Q: The target is the RNA-binding protein KhpA from Eubacteriales: MKELVEVIARSLVDNPSEVSVNELQGEQSIILELKVAPEDMGKVIGKQGRIAKAIRTVVKAAAIKDDKKVVVEIIDVKS

The starting antibody Fv, numbered sequentially along each chain, is: VH: QVQLQQSGPRLVRPSQTLSLTCAISGDSISKADHYGSWIRQSPSRGLEWLGRTGVYYGGNDDYAVSVKSRITVNPDTSRNQFTLQLNSVTPEDTALYYCARAGGPDYGIPYTLAYWGQGTLVTVSS VL: QSALTQPASVSGSPGQSITISCTGTSSDIGAYDDVSWYQQHPDKAPKVLLYEVNERPSGVSSRFSGSKSGNTASLTISGLQAEDQADYHCSSSTDDDEEVFGGGTKLTVL

Predicted structure:
């Protein structure tokens, strides 16, 4: 799942070398933390969050095959 | 556990600016696609979505057409808060105001209002 | 003038199933699967029951289910219980980057 998110994000952004995904164990799920360059945040979130929703939909469909709950979180690196 | 705590005045005079604050605990406002939103409720209008703000650099703020010329919703990342400013209020802006936050699938519901503040009844009256 | 149309009231007896409709247009319910349902007890903030038409958050009973056909979404509550007596609101995203709510439905448990 981590690699799937990385591939999708790298195809959307202007700075693919800045894309990273960190896998964490949540209470009921696996959490994938996606980080991109600040200028690329709009490209992975999209208008009304539609691109982020599409990424999550693809990951959810793939996670059903593995019988796992996977959550994608998009992290603002300026924190 | 994520909690939203509202603050602000309960009485505002016509033509003034209504300002409310929503403080978030148990989570960071800096999660990029977790929008801070404002909703109001009145007997005549029911629930009415007013607007939202994203906190990421270059993020979009969206506002309801009915208030778009008078409204601003702003994040305050240093205080883990977001605010509502509604200018030029009239008695028709009297309502119970809620803040709410959208959440991701693991922490709530994407693009829906997973967490709500306690509500602030604001009266606009002379 | 709510953008989405709900019946003003619905009633049922304990143990029955009831359905609440939410009708919009091709620019909101018909365009997206961003339909959410909220339960609101008196003097309380709304609480999300369903999102994305039929997804339940953790802690929400499986008695609550949703569906959508064309421009109409539906909330079904099976095995009706006294605590289900509340106001129910639907919502959807629109093509104009807004969120819109229905007018709300008061459910009475007889």

A: All structures and binding outcomes here are computed predictions rather than measurements.

Q: VH Tyr57 rests against target Lys78. How does proline in place of Tyr57 alter recognition?

A: Predicted recognition is essentially unchanged, so the starting design remains the template. Proline only grazes target Pro38 and Asp76, which suggests the tyrosine's contact contributes little.

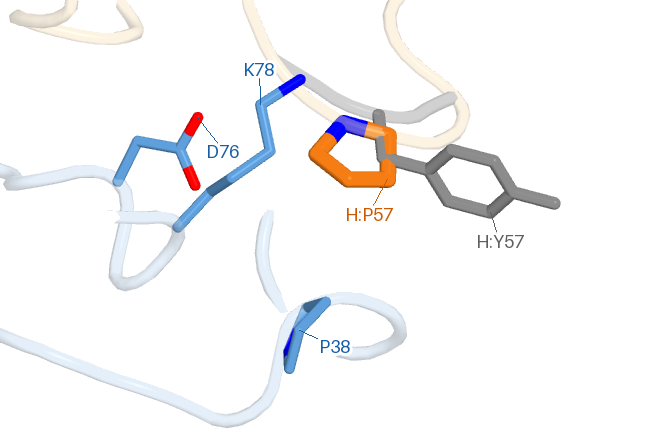
Proline in place of VH Tyr57, with the old side chain gray, the new one orange, and target Pro38, Asp76 and Lys78 blue. Throughout, dashed lines are the polar contacts of just the one model drawn; the text counts only contacts that most of the models share.

Q: VH Asp106 brushes target Val71. Should glutamate in place of Asp106 be avoided?

A: Not necessarily; it's predicted to be neutral, and the template stays. The longer acid merely skims target Lys69 and Val71, with no salt bridge. Elsewhere, VH Tyr56 gains target Gly42 while VH Tyr57 loses target Lys78.

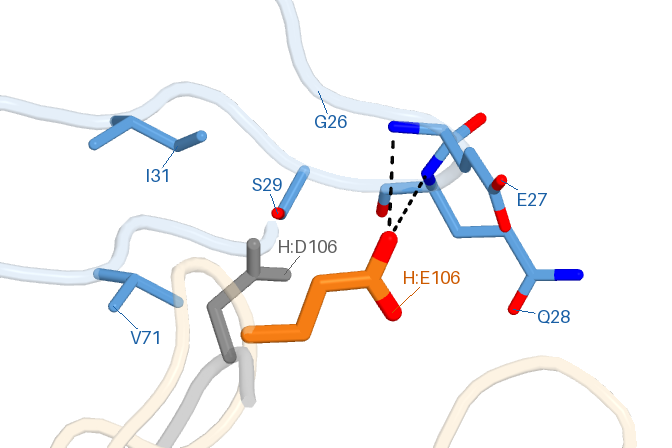
Glutamate in place of VH Asp106, with target Glu27, Gln28, Ile31 and Val71.

Q: VH Ala32 lies against target Ile74, their backbones hydrogen-bonded. If the template acquires leucine in place of Ala32, which way does binding move?

A: Downward, the prediction says, so alanine stays. This mutant has no reliable pose to explain the loss, though a larger side chain might disturb the backbone pairing.

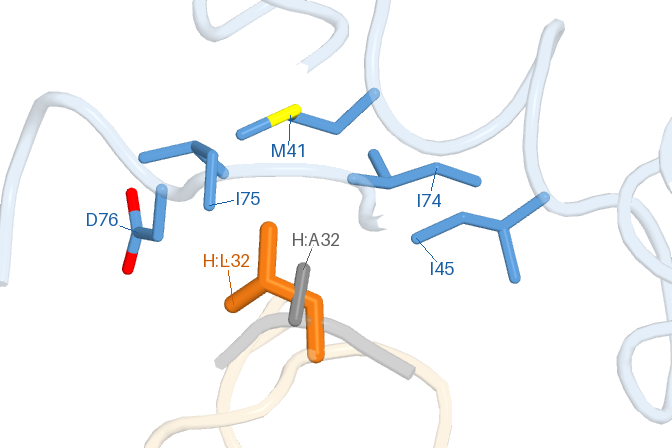
Leucine in place of VH Ala32, with target Met41, Ile45 and Ile74.

Q: VH Pro110, in CDR-H3, makes no lasting target contact. Were the binder to carry alanine in place of Pro110, how would it fare?

A: It is predicted to fare better, and becomes the template. Alanine sits against target Gln48 with a backbone-to-backbone hydrogen bond, perhaps because removing proline's ring frees the backbone while a methyl group still steadies it.

The pose shifts: VH Tyr35 meets target Gln48 and hydrogen-bonds to the target's Gly49 backbone, and VH Arg52 bonds to the same glutamine. In exchange, VH Ala32 loses its backbone bond to target Ile74, and VH Lys31 and Tyr57 lose packing against target Glu73 and Lys78, respectively.

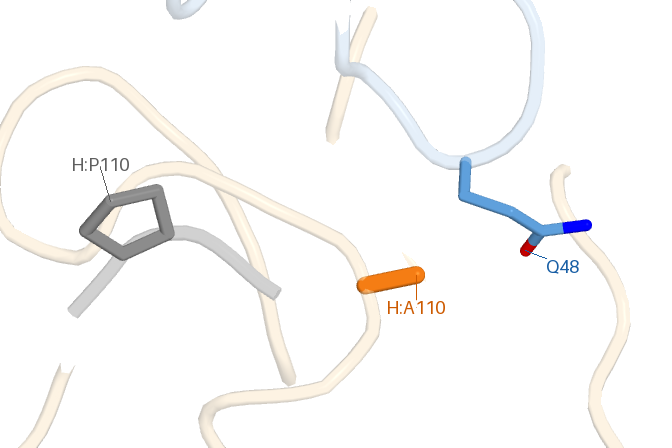
Alanine in place of VH Pro110, with target Gln48 and the old binder overlaid on the new pose.

Q: Nearby VH Gly108 has no stable target contact. Is binding better with serine in place of Gly108, or not?

A: Better, yes, as modelled, and the swap is kept. Serine nestles against target Lys53 and hydrogen-bonds to target Arg56, although VH Pro105 loses its packing on that arginine. A small polar group plausibly suits this basic stretch of helix.

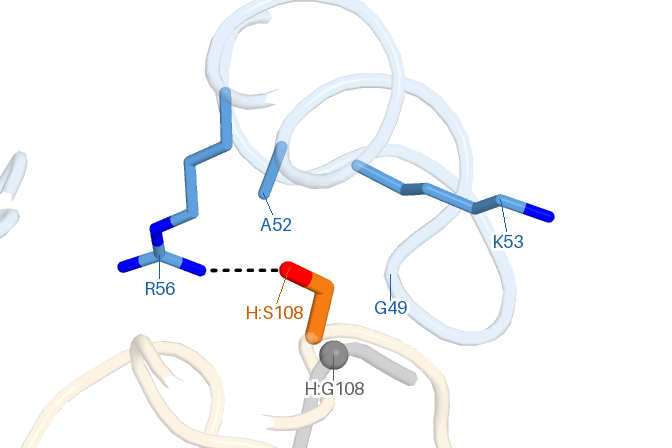
Serine in place of VH Gly108, with target Ala52, Lys53 and Arg56.

Q: VH Pro105 leans on target Val71. Does the mutant with tryptophan in place of Pro105 retain less affinity than the template?

A: Yes, far less predicted affinity, so proline stays. Tryptophan lies against target Arg56 instead, and VH Arg52 loses its bond to target Gln48. The loop may need proline's compact, rigid ring here.

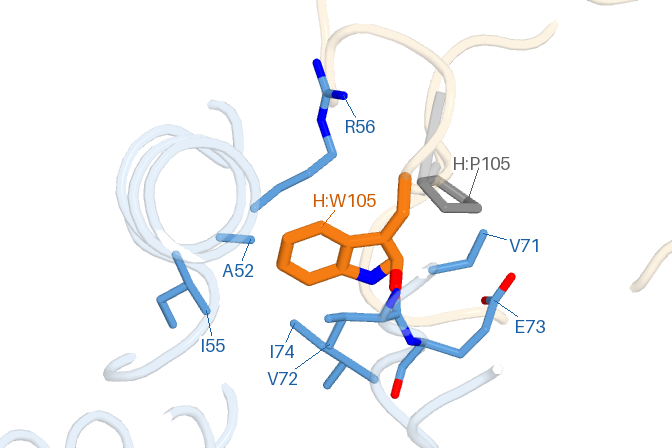
Tryptophan in place of VH Pro105, with target Arg56, Val71 and Glu73.

Q: The backbone of VH Gly104 hydrogen-bonds to target Arg56. How does glutamate in place of Gly104 alter recognition?

A: Predicted recognition worsens sharply, and the swap is dropped. No dependable pose emerges, so the cause is uncertain; the loop may require a backbone shape that favors glycine.

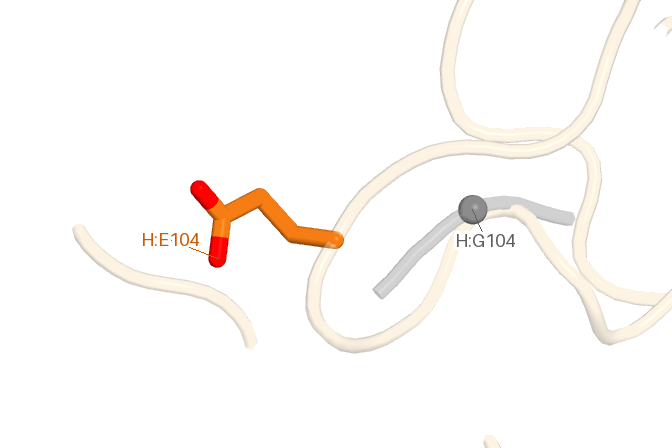
Glutamate in place of VH Gly104, with the mutant overlaid on the earlier design's pose.

Q: VL Tyr32 lies against target Arg50. Should tryptophan in place of Tyr32 be avoided?

A: Yes, computed binding drops steeply, so tyrosine stays. Tryptophan still meets that arginine, but VH Tyr35 loses its bond to target Gly49. The larger ring may unsettle its surroundings, though the contacts hardly explain so large a loss.

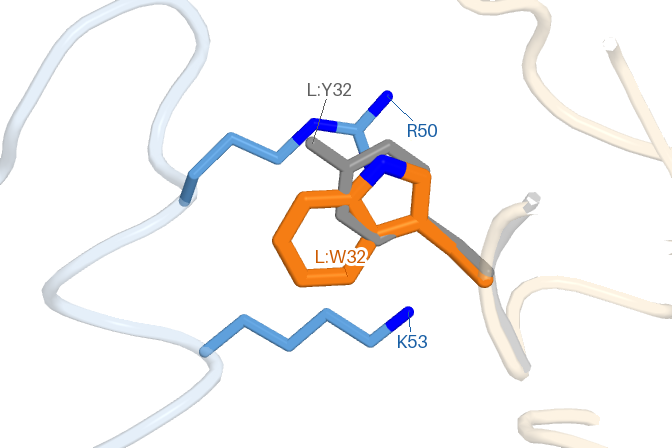
Tryptophan in place of VL Tyr32, with target Arg50 and Lys53 and the old binder overlaid on the new pose.

Q: VH His34 hydrogen-bonds to target Glu73 in the starting design but has no steady partner in the current template. With arginine in place of His34, which way does binding move?

A: Upward, by prediction, making this the new template. Arginine forms a salt bridge with target Glu73, probably helped by its reach and positive charge. That apparently outweighs having the acidic VH Asp33 close to the same glutamate.

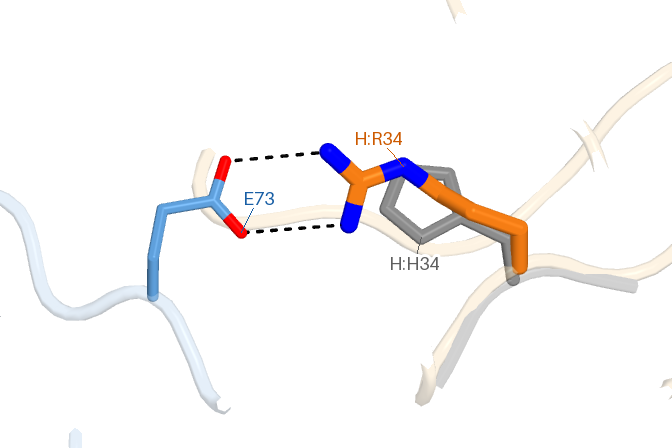
Arginine in place of VH His34, with target Glu73.

Q: VH Gly104 still bonds through its backbone to target Arg56. How would a binder with leucine in place of Gly104 fare?

A: Far worse than the template, as modelled, so glycine stays. Leucine holds no steady contact, and the pose shifts. VH Ala32 regains its bond to target Ile74, but VH Tyr35, Arg52 and Asp62 lose theirs to the target's Gln48–Gly49 loop. With both acidic and hydrophobic replacements faring badly, having a side chain at all may be the trouble.

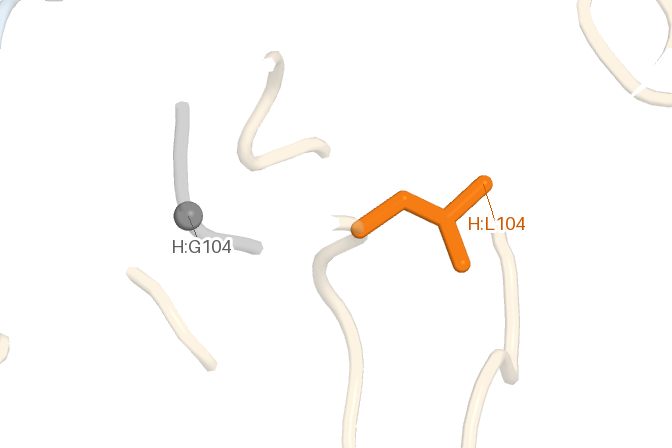
Leucine in place of VH Gly104, with the old binder overlaid on the new pose.

Q: VL Asp97 touches target Lys47 and forms a salt bridge with it. Is binding better with glutamine in place of Asp97, or not?

A: Not better; predicted binding is about the same, and the template stands. Glutamine settles against target Gln48, while VH Arg34 nears the like-charged target Arg56. The salt bridge seems dispensable, or the new packing compensates.

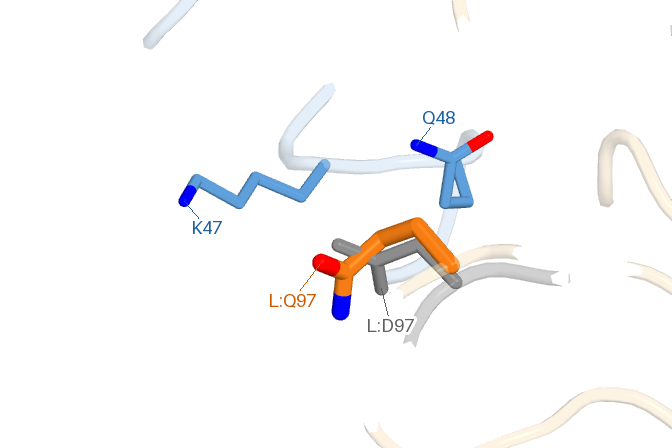
Glutamine in place of VL Asp97, with target Lys47 and Gln48.

Q: VH Tyr111 rests on target Gln48. Does the mutant with tryptophan in place of Tyr111 retain less affinity?

A: Yes, it is expected to retain less, and is set aside. Tryptophan touches the same glutamine, so the contacts don't explain the decline.

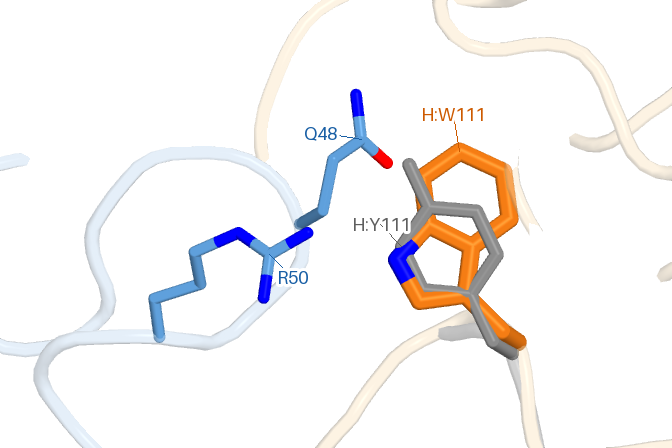
Tryptophan in place of VH Tyr111, with target Gln48 and Arg50.

Q: VH Pro105 now contacts target Val71 and Glu73. How does methionine in place of Pro105 alter recognition?

A: Modelled recognition worsens, so proline remains. Methionine keeps both partners and adds target Val72, but broader contact along this strand apparently cannot replace proline's hold on the loop's shape.

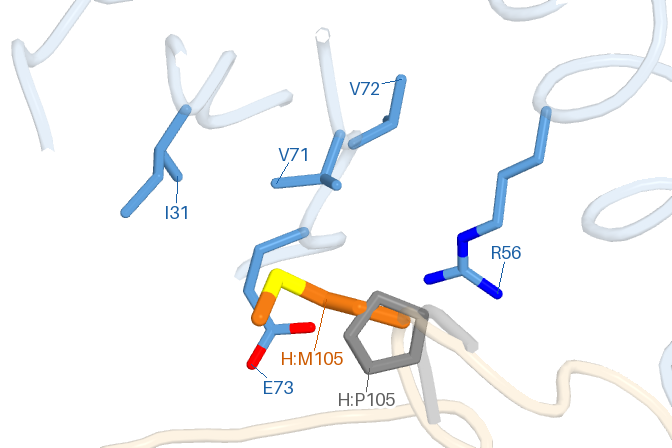
Methionine in place of VH Pro105, with target Val71, Val72 and Glu73.

Q: VH Ala110 packs against target Gln48 and pairs with its backbone. Should glycine in place of Ala110 be avoided?

A: Yes, predicted binding falls greatly, and alanine stays. Glycine has no lasting contact, and VH Tyr35, Arg52 and Gly104 lose their bonds to target Gly49, Gln48 and Arg56, respectively. Glycine may be too flexible where proline is too constrained.

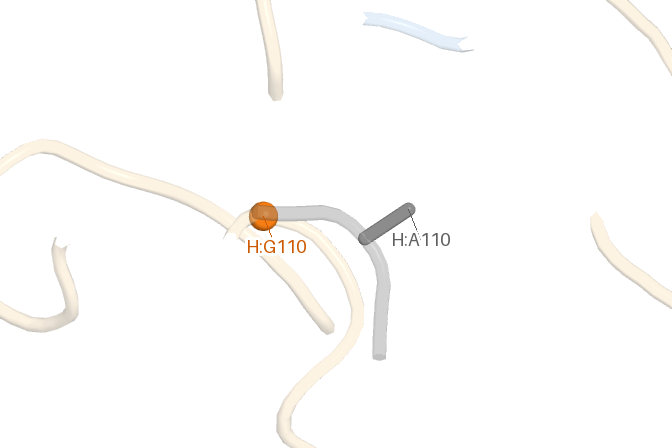
Glycine in place of VH Ala110, with the old binder overlaid on the new pose.

Q: With VH Arg34 now present and VH Pro105 against target Val71 and Glu73, how would tryptophan in place of Pro105 fare?

A: Again far worse in the prediction, leaving the template unchanged. Tryptophan only grazes those residues, and the pose shifts. VH Ser30 and Ala32 gain backbone bonds to target Asp76 and Ile74, while VH Tyr35 and Arg52 lose their bonds to target Gly49 and Gln48. The bulk seems to pry the binder from that target loop.

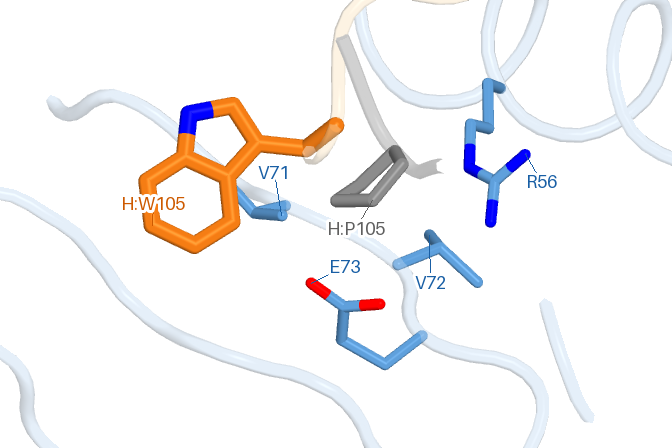
Tryptophan in place of VH Pro105, with target Arg56, Val71, Val72 and Glu73.

Q: VH Tyr56, in CDR-H2, sits against target Met41. Were the binder to carry tryptophan in place of Tyr56, how would it fare?

A: Better, as computed, and it becomes the template. Tryptophan keeps target Met41 and reaches target Ile45 and Asp76, its broader ring probably covering more of the hydrophobic helix face. VH Tyr35 also regains packing against target Gln48, though VH Arg34 approaches the like-charged target Arg56.

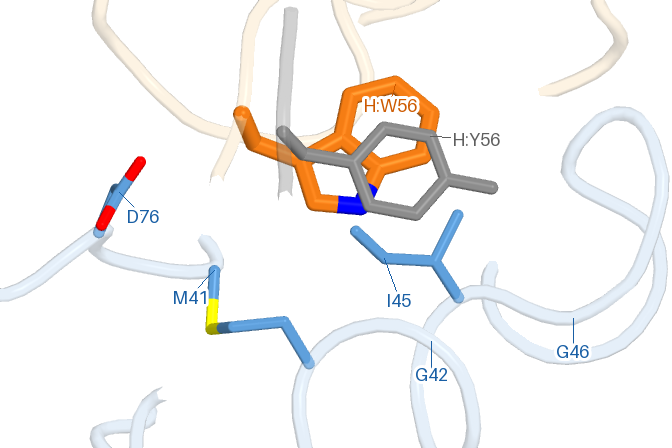
Tryptophan in place of VH Tyr56, with target Met41, Ile45 and Asp76.

Q: Which design is best overall?

A: The one combining VH Arg34, Trp56, Ser108 and Ala110. Its interface is confidently modelled, and it is predicted to bind far better than the start. Its sequence is: VH: QVQLQQSGPRLVRPSQTLSLTCAISGDSISKADRYGSWIRQSPSRGLEWLGRTGVWYGGNDDYAVSVKSRITVNPDTSRNQFTLQLNSVTPEDTALYYCARAGGPDYSIAYTLAYWGQGTLVTVSS VL: QSALTQPASVSGSPGQSITISCTGTSSDIGAYDDVSWYQQHPDKAPKVLLYEVNERPSGVSSRFSGSKSGNTASLTISGLQAEDQADYHCSSSTDDDEEVFGGGTKLTVL

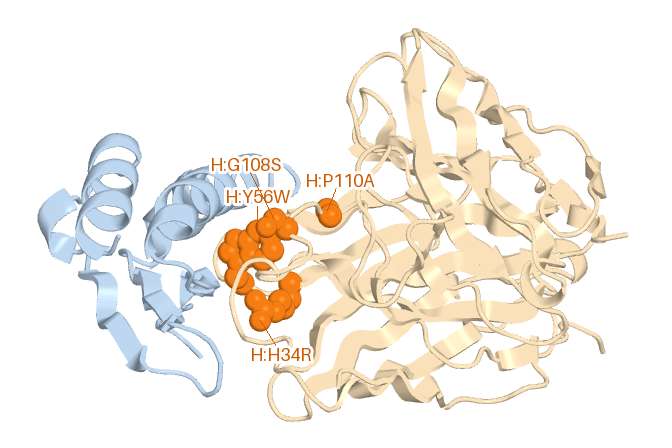
The final complex, with the target pale blue, the binder pale orange and the changed side chains as orange spheres.

Q: What does this target want from a binder?

A: The predictions favor a firm hold on the target's Gln48–Gly49 loop, through a small alanine at VH 110 and hydrogen bonds from VH Tyr35, Arg52 and Asp62. Several of the steepest predicted losses coincide with broken bonds there. They also favor a small polar serine at VH 108 beside target Lys53 and Arg56, a long positive side chain at VH 34 for target Glu73, and a broad aromatic at VH 56 over target Met41 and Ile45. The acidic VH Asp33, VL Asp34 and VL Glu52 pair with target Arg56, Arg50 and Lys53, respectively, though no swap tests them.

The predictions disfavor replacing VH Gly104 or Pro105, putting glycine at VH 110, or enlarging VH Ala32 to leucine. They also disfavor tryptophan at VL 32 or VH 111, where the bigger ring finds no new partner.